The binder covered a surface formed by the two ends of its target, the actinomycete oxytetracycline polyketide synthase acyl carrier protein: the N-terminal loop, the last helix and the short tail beyond it. The binder was a nanobody, with CDR3 running along the loop, CDR2 facing the helix, and CDR1 and nearby residues gathered around the tail.

Target sequence: MTTRELLSLDDLRRILREAAGDDDTVDIDGDILDTPFVELGFDSLAILETVSRVSREFSVALPDEVVERCDTPRAFLEDVNRTLTGV

Starting nanobody: QVQLQESGGGLVQTGGSLRLSCKASGRTSDILIAAWSRQAPGKQREFVASIWIDSGSTYYSGSVKGRFTVSRDNAKETVYLQMNDLKPEDSAVYYCAAEVASNPGGRLTADDYWGRGTQVTVSS

Computed backbone of the complex, before any changes:
Amino acid sequence: MTTRELLSLDDLRRILREAAGDDDTVDIDGDILDTPFVELGFDSLAILETVSRVSREFSVALPDEVVERCDTPRAFLEDVNRTLTGV
Amino acid sequence: QVQLQESGGGLVQTGGSLRLSCKASGRTSDILIAAWSRQAPGKQREFVASIWIDSGSTYYSGSVKGRFTVSRDNAKETVYLQMNDLKPEDSAVYYCAAEVASNPGGRLTADDYWGRGTQVTVSS
């Protein structure tokens, strides 16, 4: 039995805030799972930075295509956690 | 805590179909991801397909996409792999796996659980 850390929604919220910098107009504390990142106020540069930060923090290789195929927090969490579990 | 039991393997001719089942028991409500992997003699185990239990989102390896379908029946605690258009290179032991949530110390973590496997043999 192998135990591994996964990316939680709260982890993603924290990292999104770090990647976006000092943008207080973005409300991501609510029910955001199915709201596209662009509607949450994140551009592709912020999402690329988020991917980079997740890759570093969780020691996982994430291809840039994650930005293109994952338009919501749910899709992002699923994609990252599938990679982390290897399934 | 979670036990997985595969069934449905057997001998089938090229072009045929099989449906594998994976019955989960124990603390099944914490299963996040169910997956199928396979291992042929002399090869490393490889990912086949997975399904997120909550959303139903599915993922496939390139070698099986379009031919295999993973699905779930949460009421029966069972995950399926429908394998169509089978080829000799699909011959392998197929394993069911589950990623089961655990939350020690408040961080999201998951534990791997694996079944014992079921043999699929595709003849020419």
């Amino acid at each position: 039995m192998t135990t591994r850390e996964l990316l939680s929604l709260d982890d993603l919220r924290r990292i999104l805030r770090e990647a976006a910098g000092d943008d207080d107009t973005v409300d991501i504390d609510g029910d955001i799972l199915d709201t596209p990142f662009v509607e949450l106020g994140f551009d592709s540069l912020a999402i690329l930075e988020t991917v980079s930060r997740v890759s570093r923090e969780f020691s996982v290789a994430l291809p840039d295509e994650v930005v293109e195929r994952c338009d919501t927090p749910r899709a992002f969490l699923e994609d990252v956690n599938r990679t982390l579990t290897g399934v | 805590q979670v036990q997985l039991q595969e069934s449905g393997g057997g001998l089938v001719q090229t072009g045929g179909s099989l449906r594998l089942s994976c019955k989960a028991s124990g603390r099944t409500s914490d299963i996040l991801i169910a997956a199928w992997s396979r291992q042929a003699p002399g090869k490393q185990r490889e990912f086949v397909a997975s399904i997120w239990i909550d959303s139903g989102s599915t993922y496939y390896s390139g070698s099986v996409k379009g031919r295999f379908t993973v699905s779930r029946d949460n009421a029966k605690e069972t995950v399926y792999l429908q394998m169509n258009d089978l080829k000799p290179e699909d011959s392998a032991v197929y394993y069911c796996a589950a990623e089961v949530a655990s939350n020690p110390g408040g961080r999201l973590t998951a534990d791997d659980y694996w079944g014992r496997g079921t043999q699929v043999t595709v003849s020419s």

All structures and binding outcomes here were computed rather than measured. Numbering is sequential along each chain and follows no antibody scheme. Every substitution was in the binder, and each mutant was compared with the template, the best design at that point.

Computationally, the mutant carrying S57->N and R107->Y bound far less favorably than the starting template. Binder S57 had hydrogen-bonded to target E78, and R107 had formed salt bridges with target E5, D11 and E57. The mutant could not be placed reliably, so lost charge pairing was only a plausible cause.

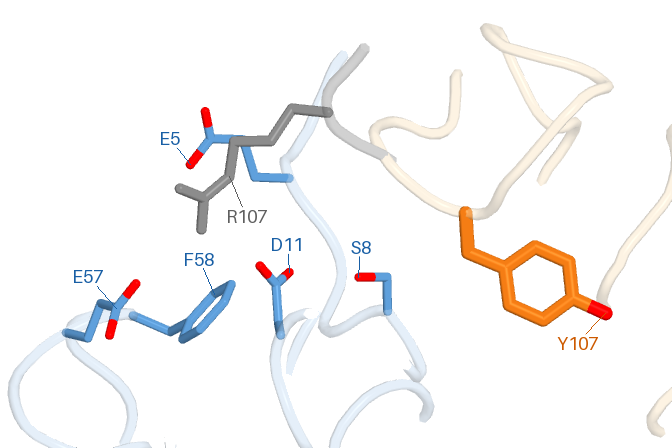
R107->Y is shown near target E5, S8, D11, E57 and F58, with the old side chain gray, the new one orange and target residues blue. The close-ups each come from a single predicted structure, whose polar contacts are dashed; the discussion ignores those that don't recur across predictions.

The I33->N and S55->K mutant, modelled with the target, was seemingly a much weaker binder. I33 had rested against target V87, and S55 had hydrogen-bonded to target E78. No dependable complex emerged to show whether lost hydrophobic contact or lysine's extra length mattered more.

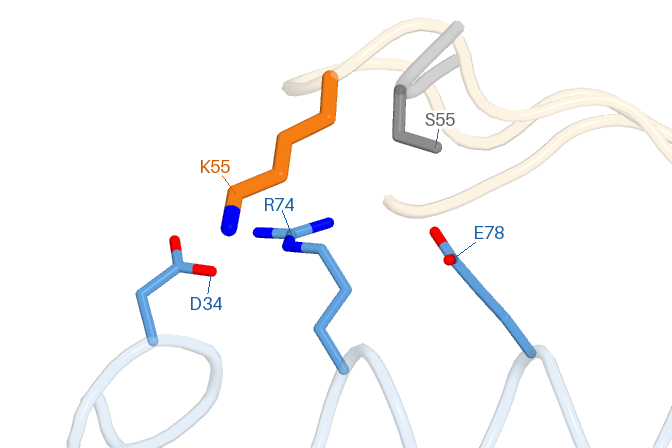
S55->K is shown with target D34, R74 and E78.

In the presence of W52->F and S102->V, predicted binding appeared enhanced, and this mutant became the template. The smaller ring kept its contact with target E78 and exchanged N81 for R82, perhaps fitting the helix better. Position 102 made no persistent contact before or after, although its contribution could not be excluded.

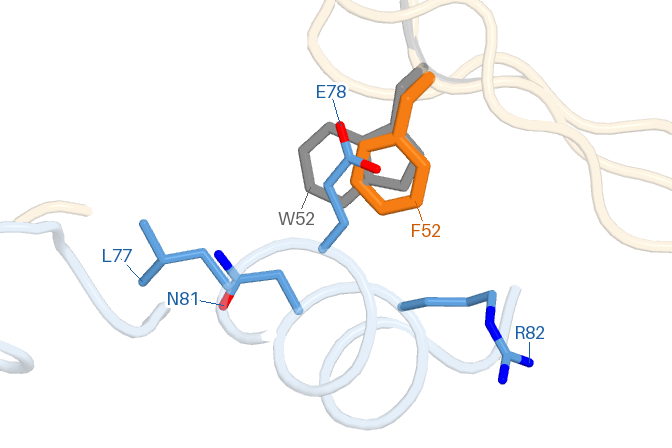
W52->F is shown with target L77, E78, N81 and R82.

L108->V probably left the binder holding less tightly, according to the prediction. The backbone hydrogen bond and packing with target L6 survived, but contact with target S8 went, suggesting that leucine's reach was useful. Contacts gained by binder R107 with target E57 and F58 did not compensate.

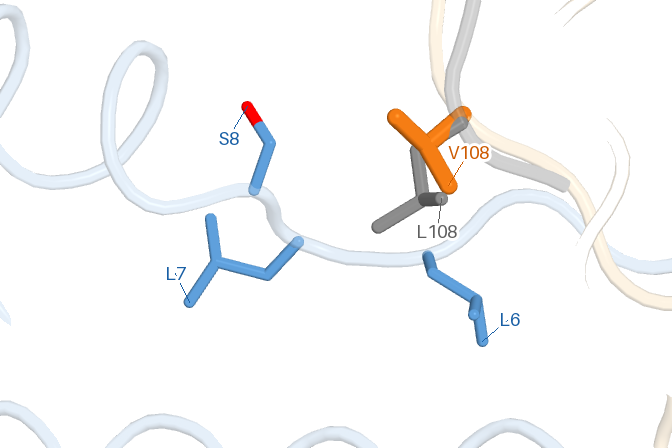
L108->V is shown with target L6, L7 and S8.

Summed up briefly, R107->L with A110->L was predicted to be far worse. R107 had paired with target E5, while A110 had lain against target L6 and bonded to the backbone of R4. Lost charge and crowding were both possible, but there was no trustworthy structure to check.

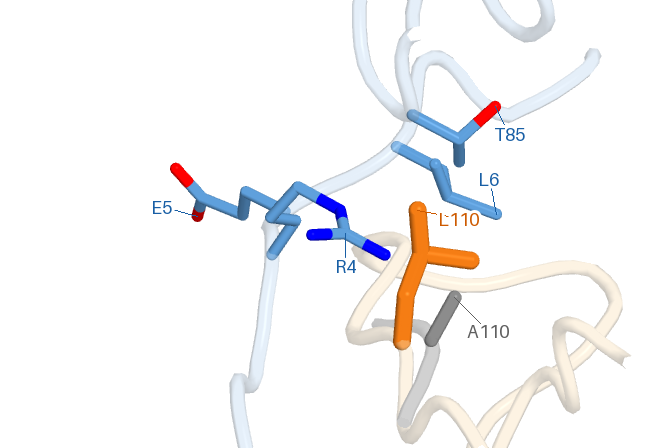
A110->L is shown with target R4, E5, L6 and T85.

The binder carrying A110->Y and D111->V compared very unfavorably with the template in computed binding. D111 had touched target M1 and hydrogen-bonded to T3, a bond that valine's side chain cannot make. Tyrosine also added bulk where the two backbones met, though the mutant's placement remained uncertain.

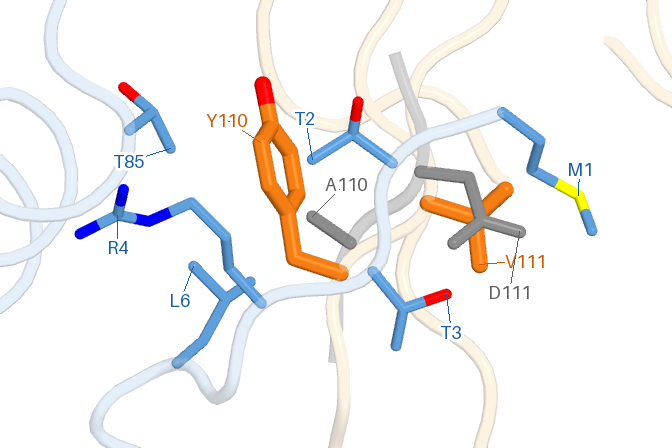
A110->Y and D111->V are shown with target M1, T2, T3, R4, L6 and T85.

Modelled in the complex, the Y59->P mutant looked a far weaker binder. Proline still touched target R82, but binder I33 and S50 lost their hold on target V87. Proline restricts the backbone and lacks an amide hydrogen, so it may have distorted the region that held the tail.

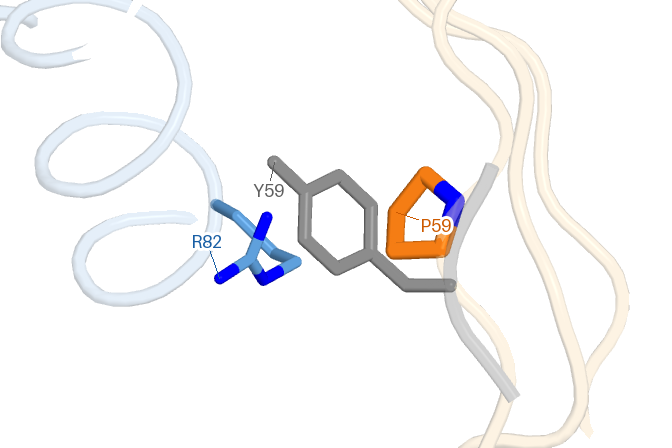
Y59->P is shown with target R82.

With F52->M and S57->I present, predicted binding appeared greatly diminished. The pair removed the ring that had lain against target E78 and R82 and a hydroxyl that had bonded to E78. Either loss could have loosened CDR2, but no credible arrangement was found.

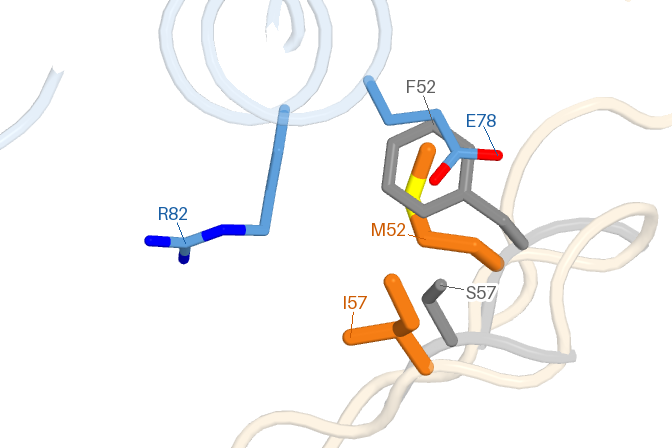
F52->M and S57->I are shown with target E78 and R82.

E99->I was expected to leave the binder gripping more tightly, and it joined the template. Glutamate had formed a salt bridge with target R4 and touched T85. Isoleucine gave up the bridge, kept T85 and reached V87, suggesting that nonpolar packing beside the tail was worth more than that charge pair.

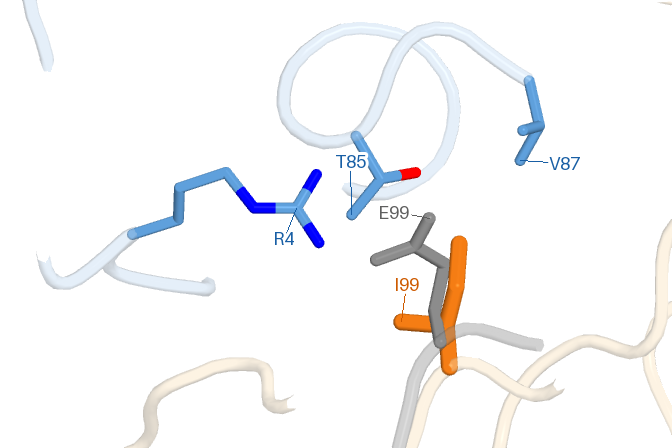
E99->I is shown with target R4, T85 and V87.

In a word, the prediction for A101->L with T109->L was better, and both were carried forward. Position 101 still only grazed target L6. L109 kept contact with target T3 and E5 but lost R4, while binder D111 gained packing against T3. These small shifts did not clearly explain the gain.

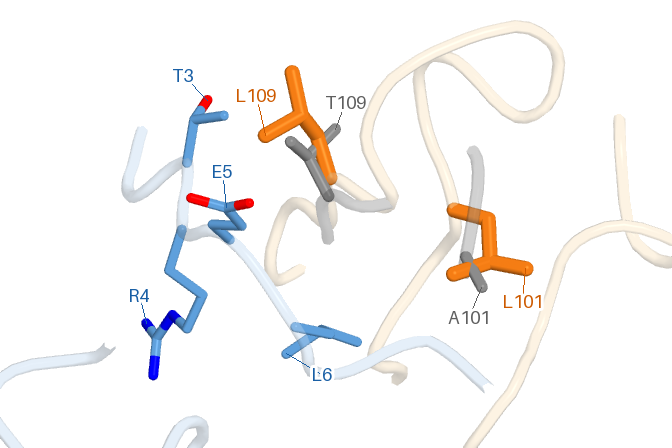
T109->L and A101->L are shown with target T3, R4, E5 and L6.

Computationally, the mutant carrying Y59->L and R107->W bound much less well than the template. Y59 had leaned on target R82, and R107 had made a salt bridge to target E5 that tryptophan could not reproduce. With no well-defined complex, the new contacts were unknown.

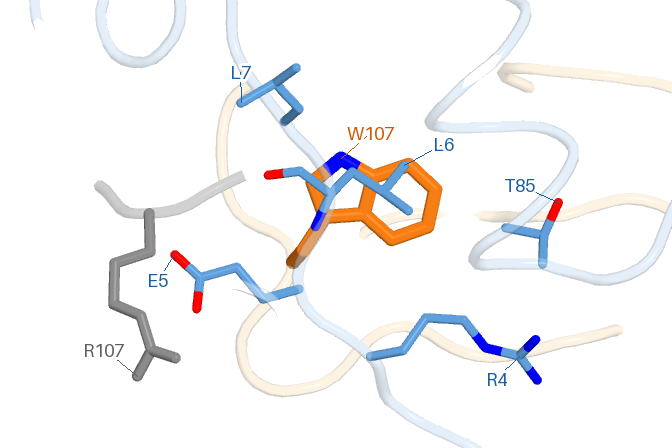
R107->W is shown with target R4, E5, L6, L7 and T85.

The L109->Q and D112->G mutant was, as modelled, a far weaker binder. L109 had packed against target T3 and E5, and D112 had paired with target R4. Glycine removed that charge and may have made CDR3 floppier, but the structure was too uncertain to tell.

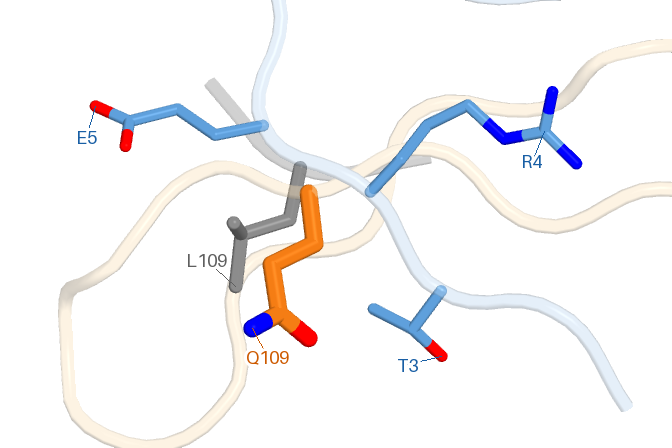
L109->Q is shown with target T3, R4 and E5.

In the presence of S50->G and F52->L, computed binding fell sharply. Glycine lost serine's packing on target V87 and its hydrogen bond to that residue's backbone. L52 kept target E78 but no longer reached R82, and binder S57 lost its bond to E78. Tail and helix contacts thus suffered together.

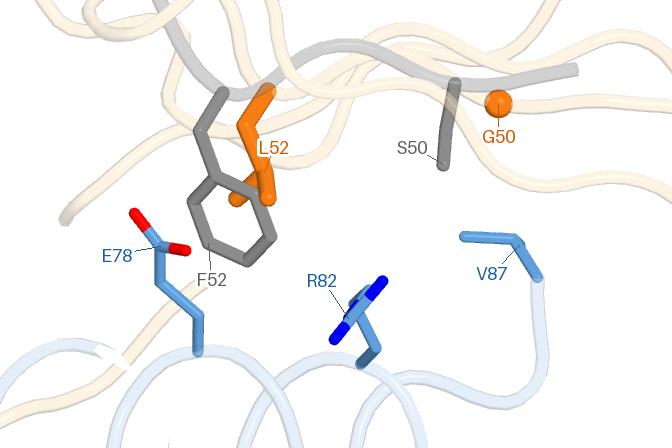
F52->L and S50->G are shown with target E78, R82 and V87.

F52->W with L108->V probably left the modelled binder less tightly attached. Tryptophan added target N81, valine kept target L6 and S8 this time, and binder Y59 gained a hydrogen bond to target E78. The contacts did not explain the decline, although it agreed with the earlier result for valine alone.

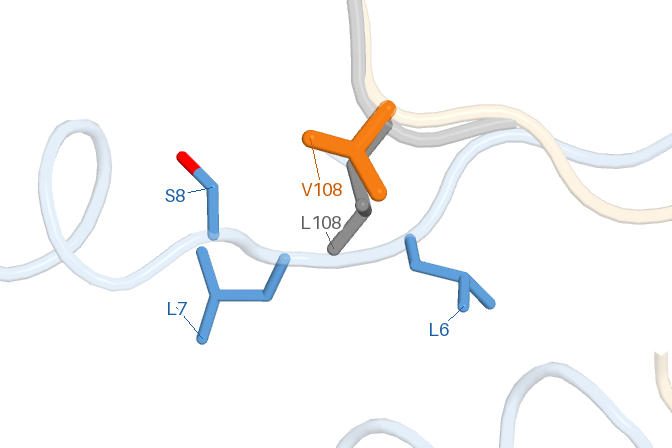
L108->V is shown with target L6, L7 and S8.

One word for the predicted effect of R107->Y with L108->S was worse. Tyrosine lost the salt bridge to target E5 and merely brushed S8. Serine preserved the backbone bond to target L6 but not the packing on L6 and S8, leaving this stretch with little side-chain support.

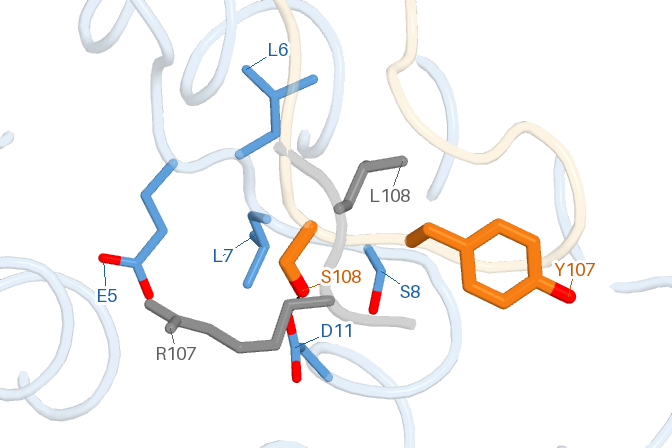
L108->S and R107->Y are shown with target E5, L6, L7, S8 and D11.

By computation, the binder carrying R107->L and A110->F bound far less favorably than the template. L107 had no lasting contact, whereas F110 kept the backbone bond to target R4 and spread across R4, E5, L6 and T85. The ring either failed to repay the lost salt bridge or was itself a burden.

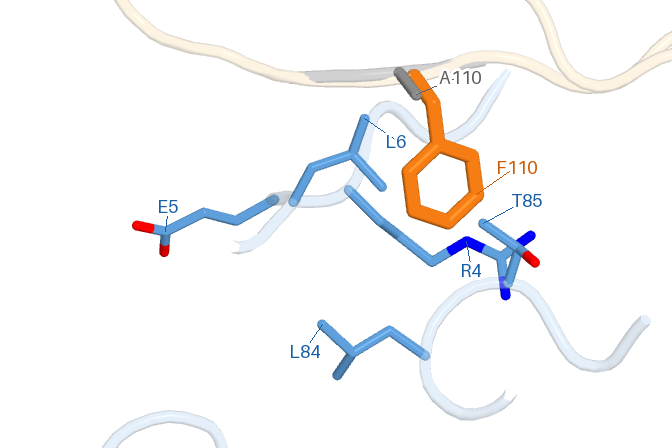
A110->F is shown with target R4, E5, L6, L84 and T85.

The F52->Y and L108->T mutant seemed a weaker binder in the modelled complex. Tyrosine kept the ring's contacts and added a hydrogen bond to the backbone of target E78, while threonine lost target S8. The result fitted a preference for leucine at 108, without isolating it.

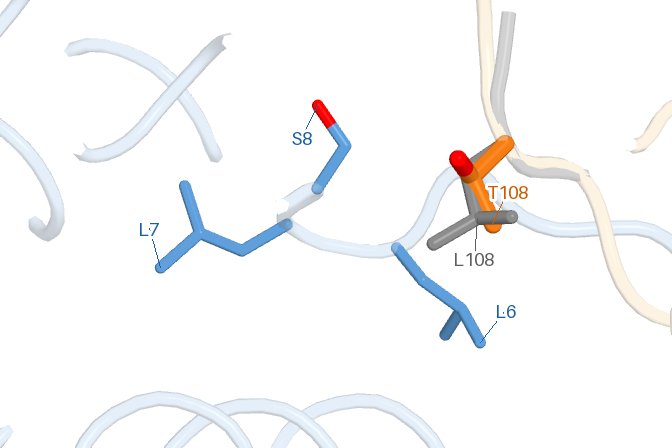
L108->T is shown with target L6, L7 and S8.

With L32->Y and S57->D present, predicted binding appeared enhanced, and both were kept. Leucine had scarcely reached target L6, whereas tyrosine packed against L6 and N81 and hydrogen-bonded to N81. D57 touched target E78 but replaced a hydrogen bond with neighboring like charges. Meanwhile, binder Y59 gained a bond to E78, and binder S55 met target R74. Tyrosine's bridging of loop and helix was the likelier benefit, though neither substitution was tested alone.

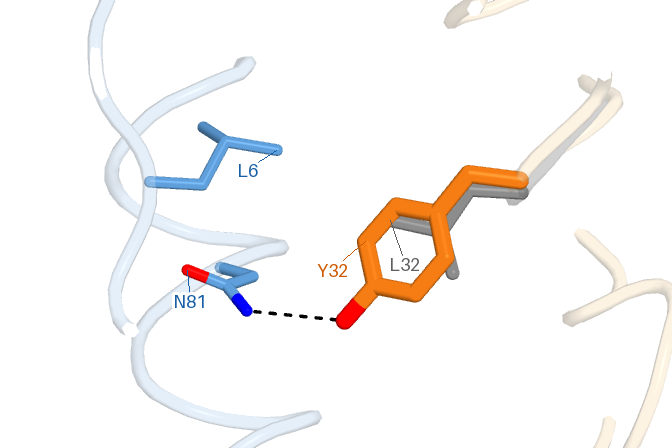
L32->Y is shown with target L6 and N81.

That mutant was the best design overall, with a confidently modelled interface and far better predicted binding than the start. It carried L32->Y, W52->F, S57->D, E99->I, A101->L, S102->V and T109->L.

Final sequence: QVQLQESGGGLVQTGGSLRLSCKASGRTSDIYIAAWSRQAPGKQREFVASIFIDSGDTYYSGSVKGRFTVSRDNAKETVYLQMNDLKPEDSAVYYCAAIVLVNPGGRLLADDYWGRGTQVTVSS

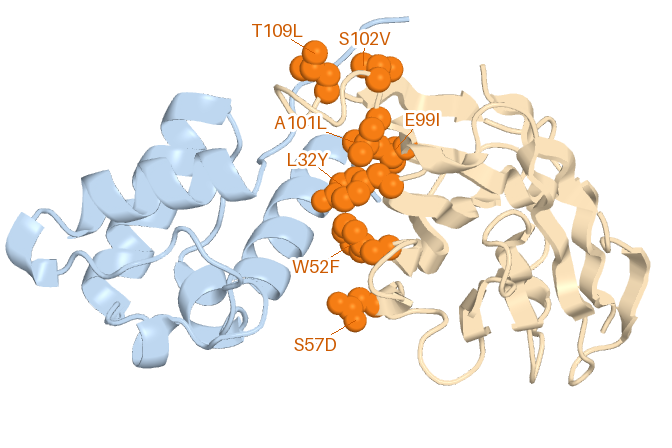
The final complex is shown with the target pale blue, the binder pale orange and side chains that differ from the start as orange spheres.

Along the target's N-terminal loop, the predictions favored a CDR3 that paired backbones through binder positions 108 and 110, with leucine at 108 and a small alanine at 110. Around these, they favored arginine at 107 for target E5, and aspartates at 111 and 112 for target T3 and R4. At the helix, they favored phenylalanine at binder 52 and tyrosines at 32 and 59, with hydrogen-bond donors such as S55 facing target E78. Around target T85 and V87, they favored the binder's nonpolar I33, A35, F47 and I99, plus the hydroxyl of S50.

The predictions argued against proline at 59, shorter side chains at 108, uncharged replacements at 107, bulk at 110 and loss of the ring at 52. Only Y59->P, L108->V and E99->I were tested singly, so the other preferences rested on paired substitutions or on modelled contacts alone.